Interviewer: The target is a putative PIN family toxin component of a toxin-antitoxin system from Segatella: MVYAVIDTNIFVSALITHNSNASTVRVLESLFLHRIIPLYNDDIIKEYDEVLHRAKFKLSDDQICTVIELVKQNGIDSSRFPYAGEMPDEDDRVFYEVESVN

The starting nanobody, numbered sequentially along its chain, is: QLQLVESGGGLVQAGGSLRLSCTASGSVKSMGWFRQGPGKEREFVAYILIGLDFIYYADSVKGRFTISRDNAKNTLYLQMNSLKSEDTAVYYCAASTTLRIRYRVWGKGTRVTVSS

Modelled complex:
Amino acid sequence: MVYAVIDTNIFVSALITHNSNASTVRVLESLFLHRIIPLYNDDIIKEYDEVLHRAKFKLSDDQICTVIELVKQNGIDSSRFPYAGEMPDEDDRVFYEVESVN
Amino acid sequence: QLQLVESGGGLVQAGGSLRLSCTASGSVKSMGWFRQGPGKEREFVAYILIGLDFIYYADSVKGRFTISRDNAKNTLYLQMNSLKSEDTAVYYCAASTTLRIRYRVWGKGTRVTVSS
């Protein structure tokens, strides 16, 4: 089990283009297999909210809310665990990053 | 208690097609298909977040498999085309009444055998 911040671009790619490149597939597959536990805090949720609301993506408020709730309902609020050493499984701790959307 | 019933598995020749069904006993927020081949770990096949109409496929099946849903029957379909021997597996339906992935309910599975 791995704790990771999910890059906003994974959700953008999945919701807008339905583009399933190899890295997007691996992150979403790991999430659906419960192999990744999303880490979030207020800044991360704010970034999701700000980026996903950009007009060019044409996402509904319901879609954006559901993405944010998916992260919150399956993740860990890292503001409650200010150190990575306080997490349940320290050996599997890693950050997953994907290439930025241009 | 949410229950999932899969059907549609069987023996099919390579290059053939098969359609799997999974019926949920009540409303769900997400449904998907996973499979476990001989001597392999269970792997993701396809998933839908129903409120978003968000559908995602594993690379190994993309372009060959299609998810569709009959909302009136709470039924998820997996149309499998251009089947290969590597697709031989027990296919499991998974679903949840919430967005919480950890508390998914699993079906008993349906076996698909693809022969040469």

Designer: All structures and effects on binding here are computed rather than measured, so they may be mistaken.

Interviewer: What happens with leucine in place of the binder's Phe54 and histidine in place of Ile101?

Designer: The pair is predicted to be deleterious. Phe54 touches the target's Ala14 and Leu15, and Ile101 its Leu31, Phe32 and Asn74. The mutant has no reliable modelled placement, and neither mutation can be singled out.

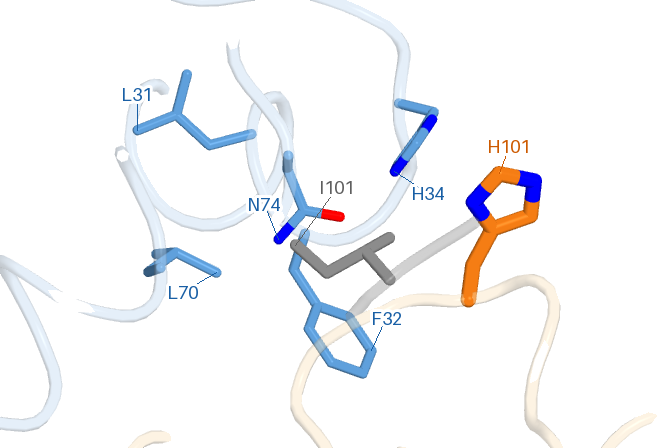
Histidine in place of Ile101 near target Leu31, Phe32 and Asn74, with the old side chain gray, the new one orange and target residues blue. In every panel, a dashed line is a polar contact in that particular model; the text counts only contacts that most of the models share.

Interviewer: And leucine in place of Arg102?

Designer: That is predicted to be beneficial. Both side chains rest against the target's His34, so the contacts don't explain the gain, though an uncharged neighbour may suit that ring. Leu102 enters the parent sequence, on which subsequent trials build.

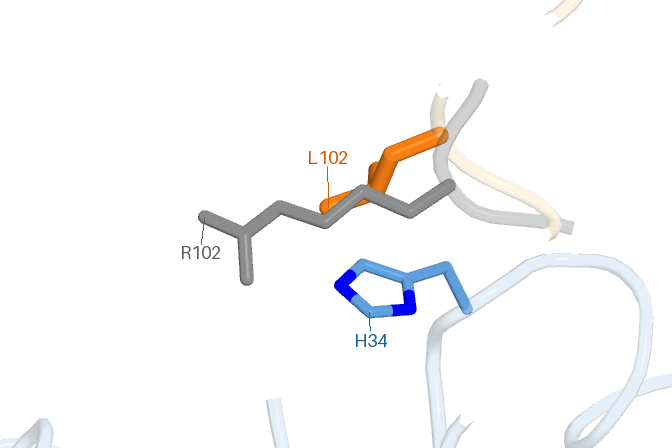
Leucine in place of Arg102, beside target His34.

Interviewer: What about histidine in place of Leu99, with phenylalanine in place of Ile101?

Designer: The prediction is strongly deleterious. Leu99 lies against the target's helical Thr66, Glu69 and Leu70, and the backbones of both binder residues hydrogen-bond to its Asn74. No convincing complex emerges, perhaps because rings crowd this stretch.

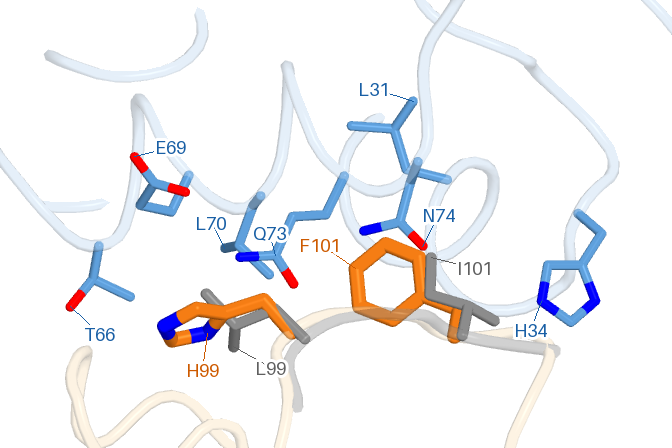
Histidine in place of Leu99 and phenylalanine in place of Ile101, with target Leu31, Thr66, Leu70 and Asn74.

Interviewer: Isoleucine in place of Leu49, and glycine in place of Ile101?

Designer: Together they are predicted to be deleterious. Position 49 still meets the target's Phe32, but glycine only grazes Phe32 and His34, giving up isoleucine's packing and backbone bond to target Asn74. That loss is the likelier cause, though it isn't isolated.

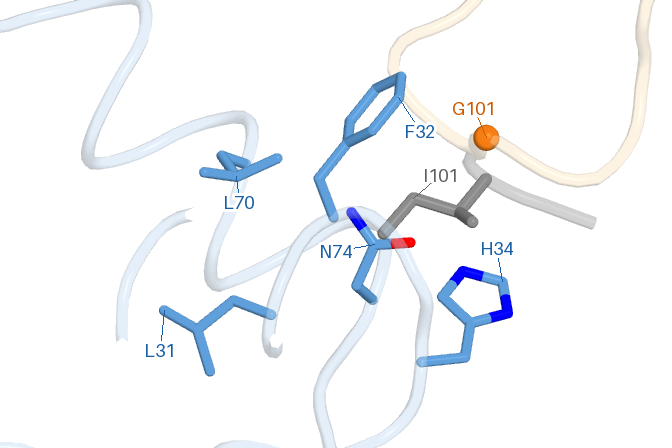
Glycine in place of Ile101, with target Leu31, Phe32, His34 and Asn74.

Interviewer: How does valine in place of Leu99 fare?

Designer: It is predicted to be strongly deleterious. Leucine reaches the target's Thr66, Glu69 and Leu70, whereas the valine variant cannot be placed with confidence. Valine is also hydrophobic but is shorter and branches nearer the backbone, so reach and shape probably matter.

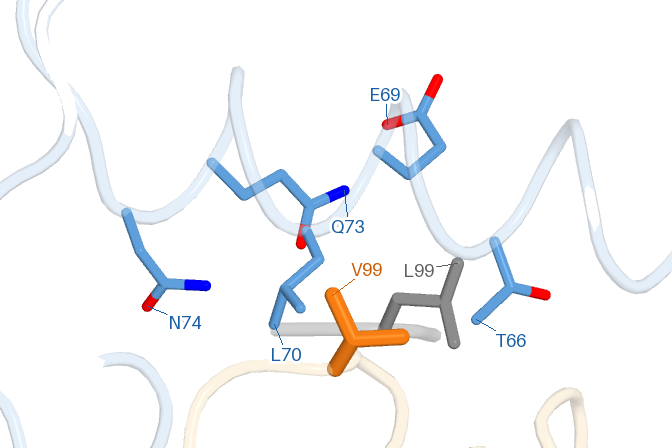
Valine in place of Leu99, with target Thr66, Glu69 and Leu70.

Interviewer: Phenylalanine in place of Leu102?

Designer: A strongly deleterious effect is predicted. Leucine's contact with the target's His34 gives way to an uncertain complex. Flexible arginine was accommodated here, so the rigid ring may be the difficulty.

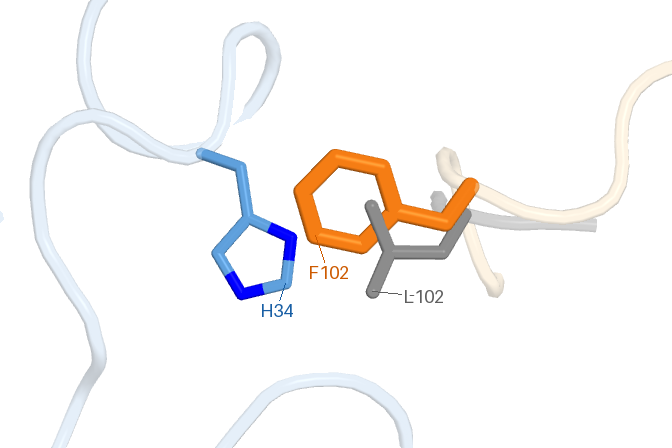
Phenylalanine in place of Leu102, beside target His34.

Interviewer: What does leucine in place of Ile101 do?

Designer: It is predicted to be deleterious. Leucine keeps isoleucine's partners and adds the target's Leu70 and a backbone bond to its His34. Elsewhere some contacts form, while binder Tyr56 leaves target Leu33. These changes don't readily explain the decline.

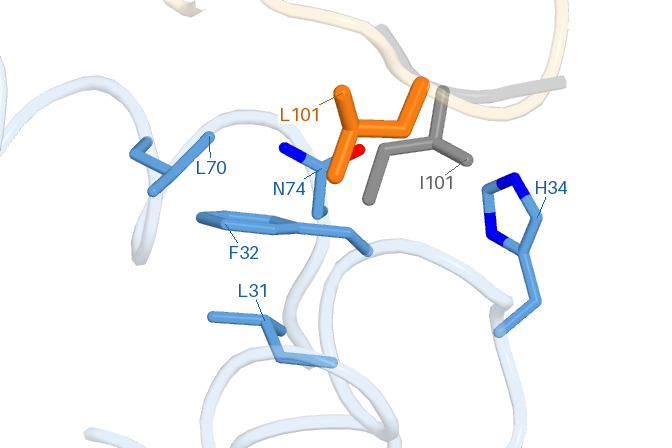
Leucine in place of Ile101, with target Leu31, Phe32, His34 and Leu70.

Interviewer: And tyrosine in place of both Ile101 and Arg104?

Designer: That trial is predicted to be strongly deleterious. Ile101 nestles against the target's Leu31 and Phe32, while Arg104 only brushes the latter, and the mutant finds no dependable arrangement. Bulk at 101 is a plausible cause, but either mutation could contribute.

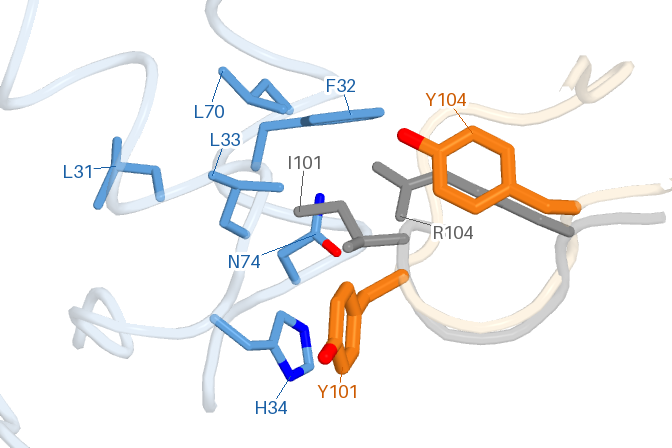
Tyrosine in place of Ile101 and Arg104, with target Leu31, Phe32, Leu33 and Asn74.

Interviewer: What about alanine in place of Gly51, with methionine in place of Tyr56?

Designer: The prediction is beneficial, and both join the parent sequence. Alanine settles against the target's Thr66, which glycine hardly reached. Methionine keeps target Glu29 and Phe32 but drops Leu33. The binder shifts, its Phe44 replacing Leu49 against target Phe32. The added methyl or the flexible methionine may improve the fit.

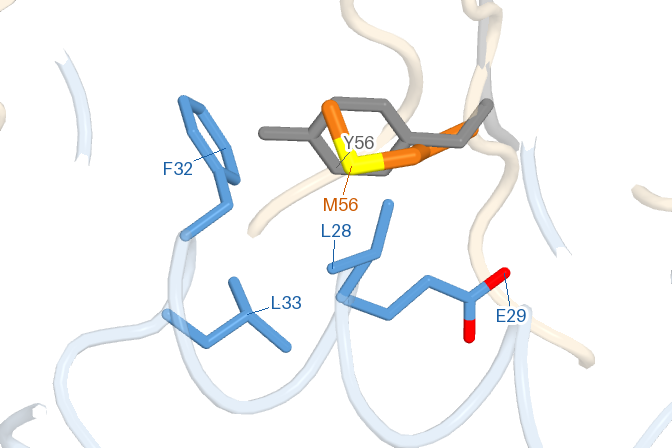
Methionine in place of Tyr56, with target Glu29, Phe32 and Leu33.

Interviewer: Proline in place of Ile101, and aspartate in place of Arg104?

Designer: These are predicted to be strongly deleterious. The binder moves, and proline touches the target's Phe32 and His34 but loses Leu31 and Asn74. Proline has no backbone amide hydrogen, which may explain the vanished bond to Asn74. Aspartate finds no lasting partner.

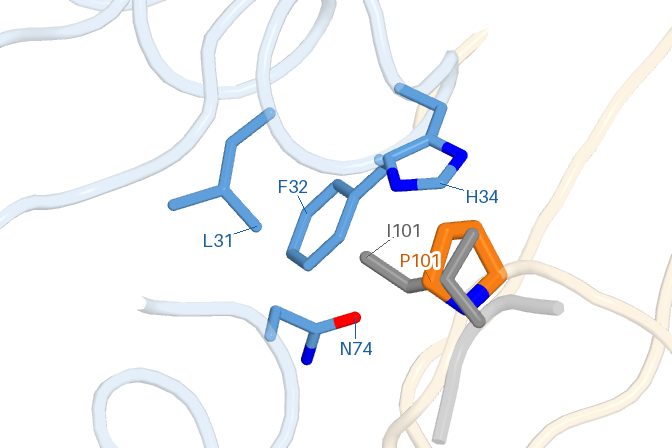
Proline in place of Ile101, with target Leu31, Phe32, His34 and Asn74.

Interviewer: How about arginine in place of Tyr47, plus lysine in place of Arg100?

Designer: The pair is predicted to be neutral, so the parent sequence stays. Arg47 keeps contact with the target's Phe32 and Lys100 with its Gln73, each adding a hydrogen bond to that partner's backbone. Losses as the binder shifts, including its Lys62 bond to target Asn21, may offset these.

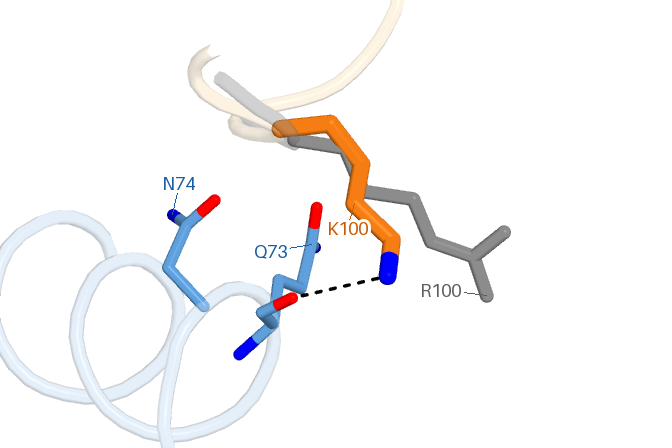
Lysine in place of Arg100, with target Gln73 and Asn74.

Interviewer: Valine in place of Tyr47, with asparagine in place of Leu52?

Designer: Strongly deleterious, by prediction. Tyr47 leans on the target's Phe32, and Leu52 sits among its Leu15, Gln63, Thr66 and Val67. The mutant has no trustworthy placement, possibly because shrinking one side chain and making the other polar removes too much hydrophobic contact.

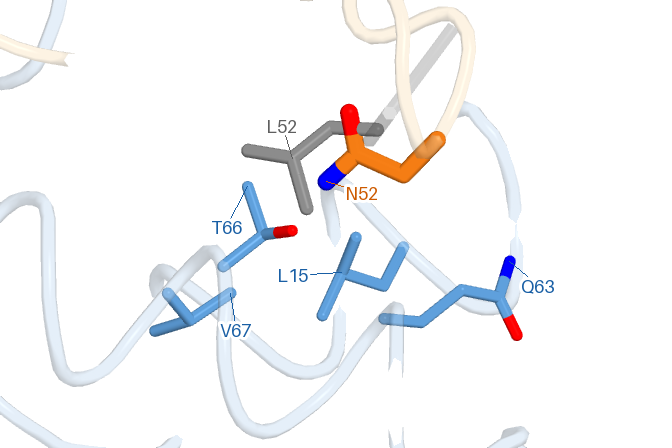
Asparagine in place of Leu52, with target Leu15, Gln63, Thr66 and Val67.

Interviewer: And isoleucine in place of Leu52, with leucine in place of Arg100?

Designer: This combination is predicted to be deleterious. Isoleucine no longer reaches the target's Val67, and Leu100 touches its Gln73 without the former backbone bond. Either loss could matter.

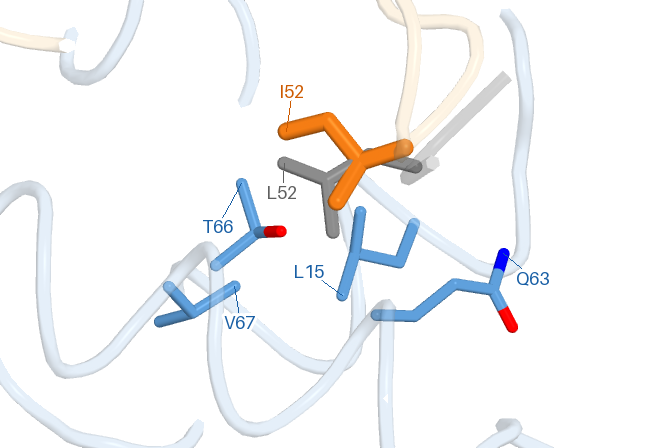
Isoleucine in place of Leu52, with target Leu15, Gln63, Thr66 and Val67.

Interviewer: What comes of histidine in place of Arg100 and leucine in place of Ile101?

Designer: They are predicted to be beneficial, and the parent sequence takes both. Histidine preserves the packing and backbone bond with the target's Gln73, while leucine keeps isoleucine's contacts and adds target Leu70. Leucine alone also reached Leu70 earlier yet fared worse, so its value seems to depend on context, perhaps His100 or the mutations at 51 and 56.

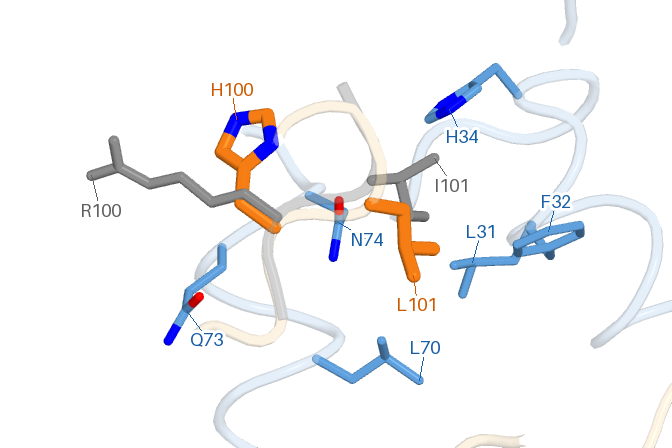
Histidine in place of Arg100 and leucine in place of Ile101, with target Phe32, Leu70, Gln73 and Asn74.

Interviewer: Glutamate in place of Leu102, and phenylalanine in place of Tyr103?

Designer: The predicted effect is strongly deleterious. Glutamate scarcely meets the target's His34, and although Phe103 gains target Phe32, binder Phe54 loses contacts and Asp59 loses its salt bridge to target Arg26. Charge at 102 may be unwelcome, consistent with the earlier arginine, but this trial doesn't isolate it.

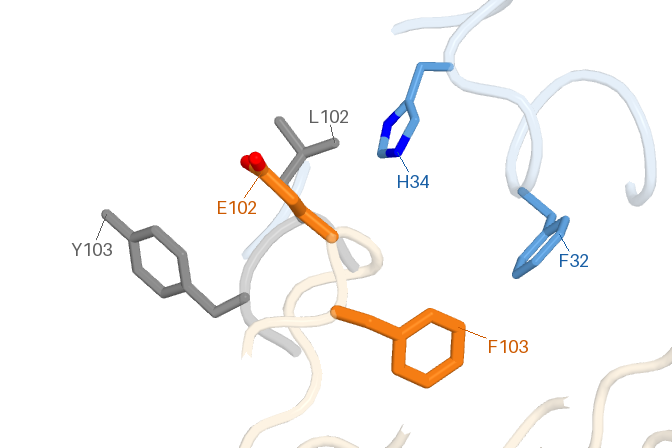
Glutamate in place of Leu102 and phenylalanine in place of Tyr103, with target Phe32 and His34.

Interviewer: What about asparagine in place of Leu101?

Designer: It is predicted to be deleterious. Leucine's contacts with the target's Leu31, Phe32 and Leu70 disappear, along with its backbone bond, leaving a faint touch on Asn74. Neighbouring binder residues change partners. A small polar side chain probably suits this hydrophobic patch poorly.

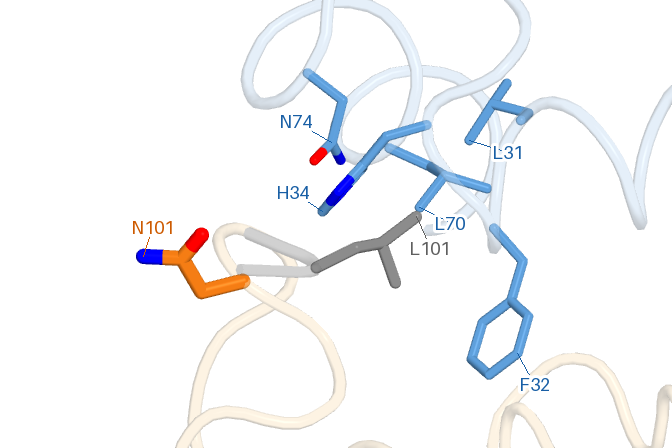
Asparagine in place of Leu101, with target Leu31, Phe32, Leu70 and Asn74.

Interviewer: Asparagine in place of Leu99, with arginine in place of His100?

Designer: Here the prediction is deleterious. Asparagine gains a hydrogen bond to the target's Glu69 but loses Thr66, while arginine keeps histidine's contacts. Binder Lys62 also loses its salt bridge to target Glu29. The new bond apparently doesn't repay the losses.

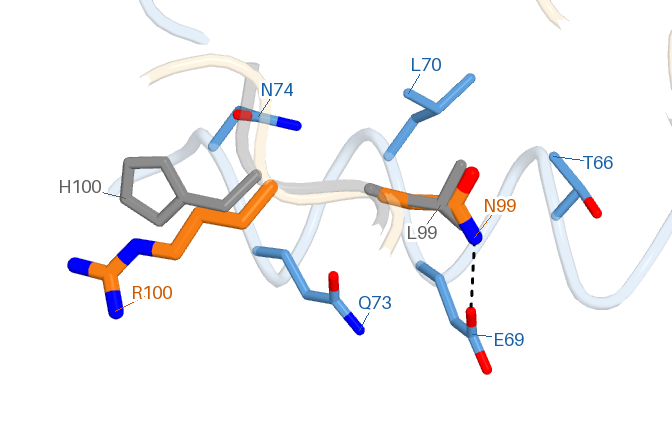
Asparagine in place of Leu99 and arginine in place of His100, with target Thr66, Glu69 and Gln73.

Interviewer: How do leucine in place of Phe54 and leucine in place of Thr98 fare?

Designer: They are predicted to be deleterious. Position 54 keeps the target's Leu28 but trades Leu15 and Val25 for Glu29. Leu98 makes fuller contact with target Gln73, and other contacts rearrange. The aromatic ring may cover its hydrophobic patch better than leucine can.

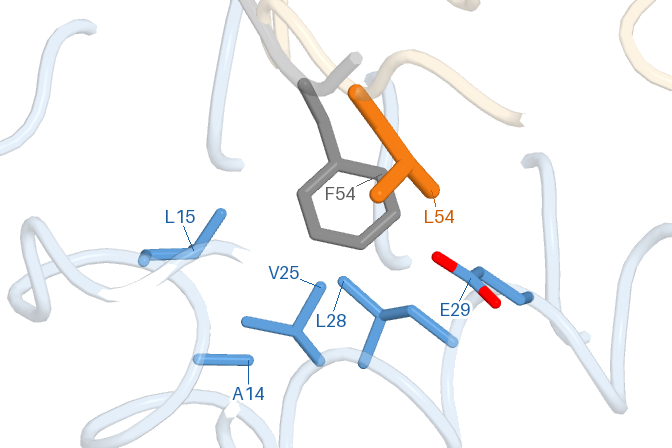
Leucine in place of Phe54, with target Leu15, Val25, Leu28 and Glu29.

Interviewer: And proline in place of Leu101?

Designer: That mutation is predicted to be strongly deleterious. Proline loses leucine's packing and the backbone bond to the target's Asn74, touching only its His34, which binder Leu102 now leaves. Proline's constrained backbone probably disrupts this loop.

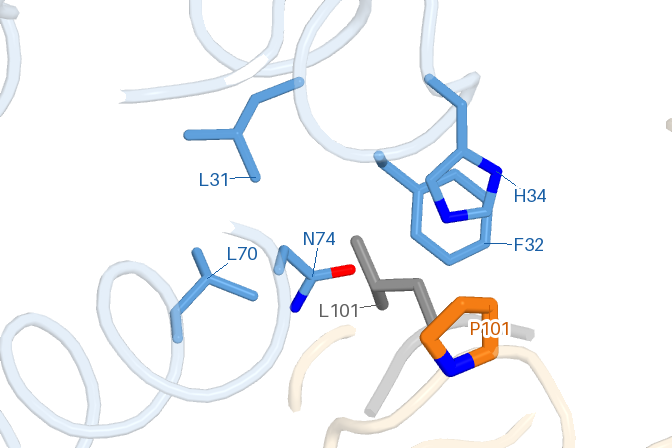
Proline in place of Leu101, with target Leu31, Phe32, His34 and Asn74.

Interviewer: Which design comes out best overall?

Designer: The parent sequence carrying Ala51, Met56, His100, Leu101 and Leu102 is predicted to be far better than the start, with a confidently modelled interface: QLQLVESGGGLVQAGGSLRLSCTASGSVKSMGWFRQGPGKEREFVAYILIALDFIMYADSVKGRFTISRDNAKNTLYLQMNSLKSEDTAVYYCAASTTLHLLYRVWGKGTRVTVSS

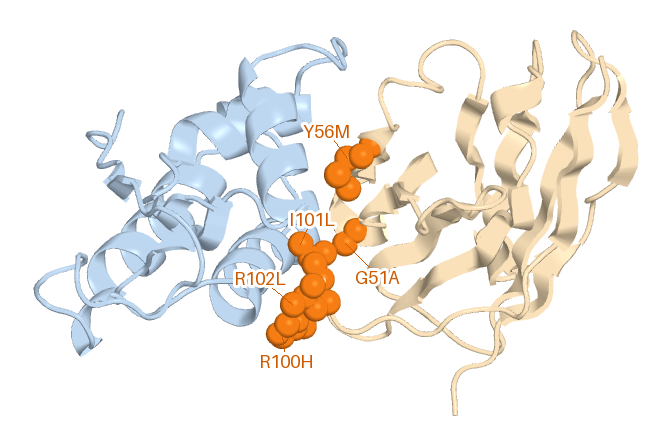
The whole final complex, with the target pale blue, the binder pale orange and side chains that differ from the start as orange spheres.

Interviewer: What does this target want from a binder?

Designer: The predictions favor hydrophobic side chains of closely matched shape against its helices. The binder's Leu99 meets target Thr66, Glu69 and Leu70, its Leu101 meets Leu31, Phe32 and Leu70, and its Leu102 meets His34. The binder backbone from 99 to 101 hydrogen-bonds to target Gln73 and Asn74. Position 101 suits isoleucine or leucine, with leucine favored in the company of His100, Ala51 and Met56.

Evidence from paired mutations, which is less direct, favors keeping the binder's Leu52 and Phe54 around target Leu15, with Ala51 against target Thr66 and Met56 against Phe32. The binder's Phe44 and Tyr47 also flank that ring, and its Asp59 and Lys62 form modelled salt bridges to target Arg26 and Glu29.

The predictions argue most directly against valine at binder position 99, proline or asparagine at 101, and phenylalanine or arginine at 102. Combinations that put glycine or an aromatic ring at 101, or a polar side chain at 52 or 99, are also disfavored.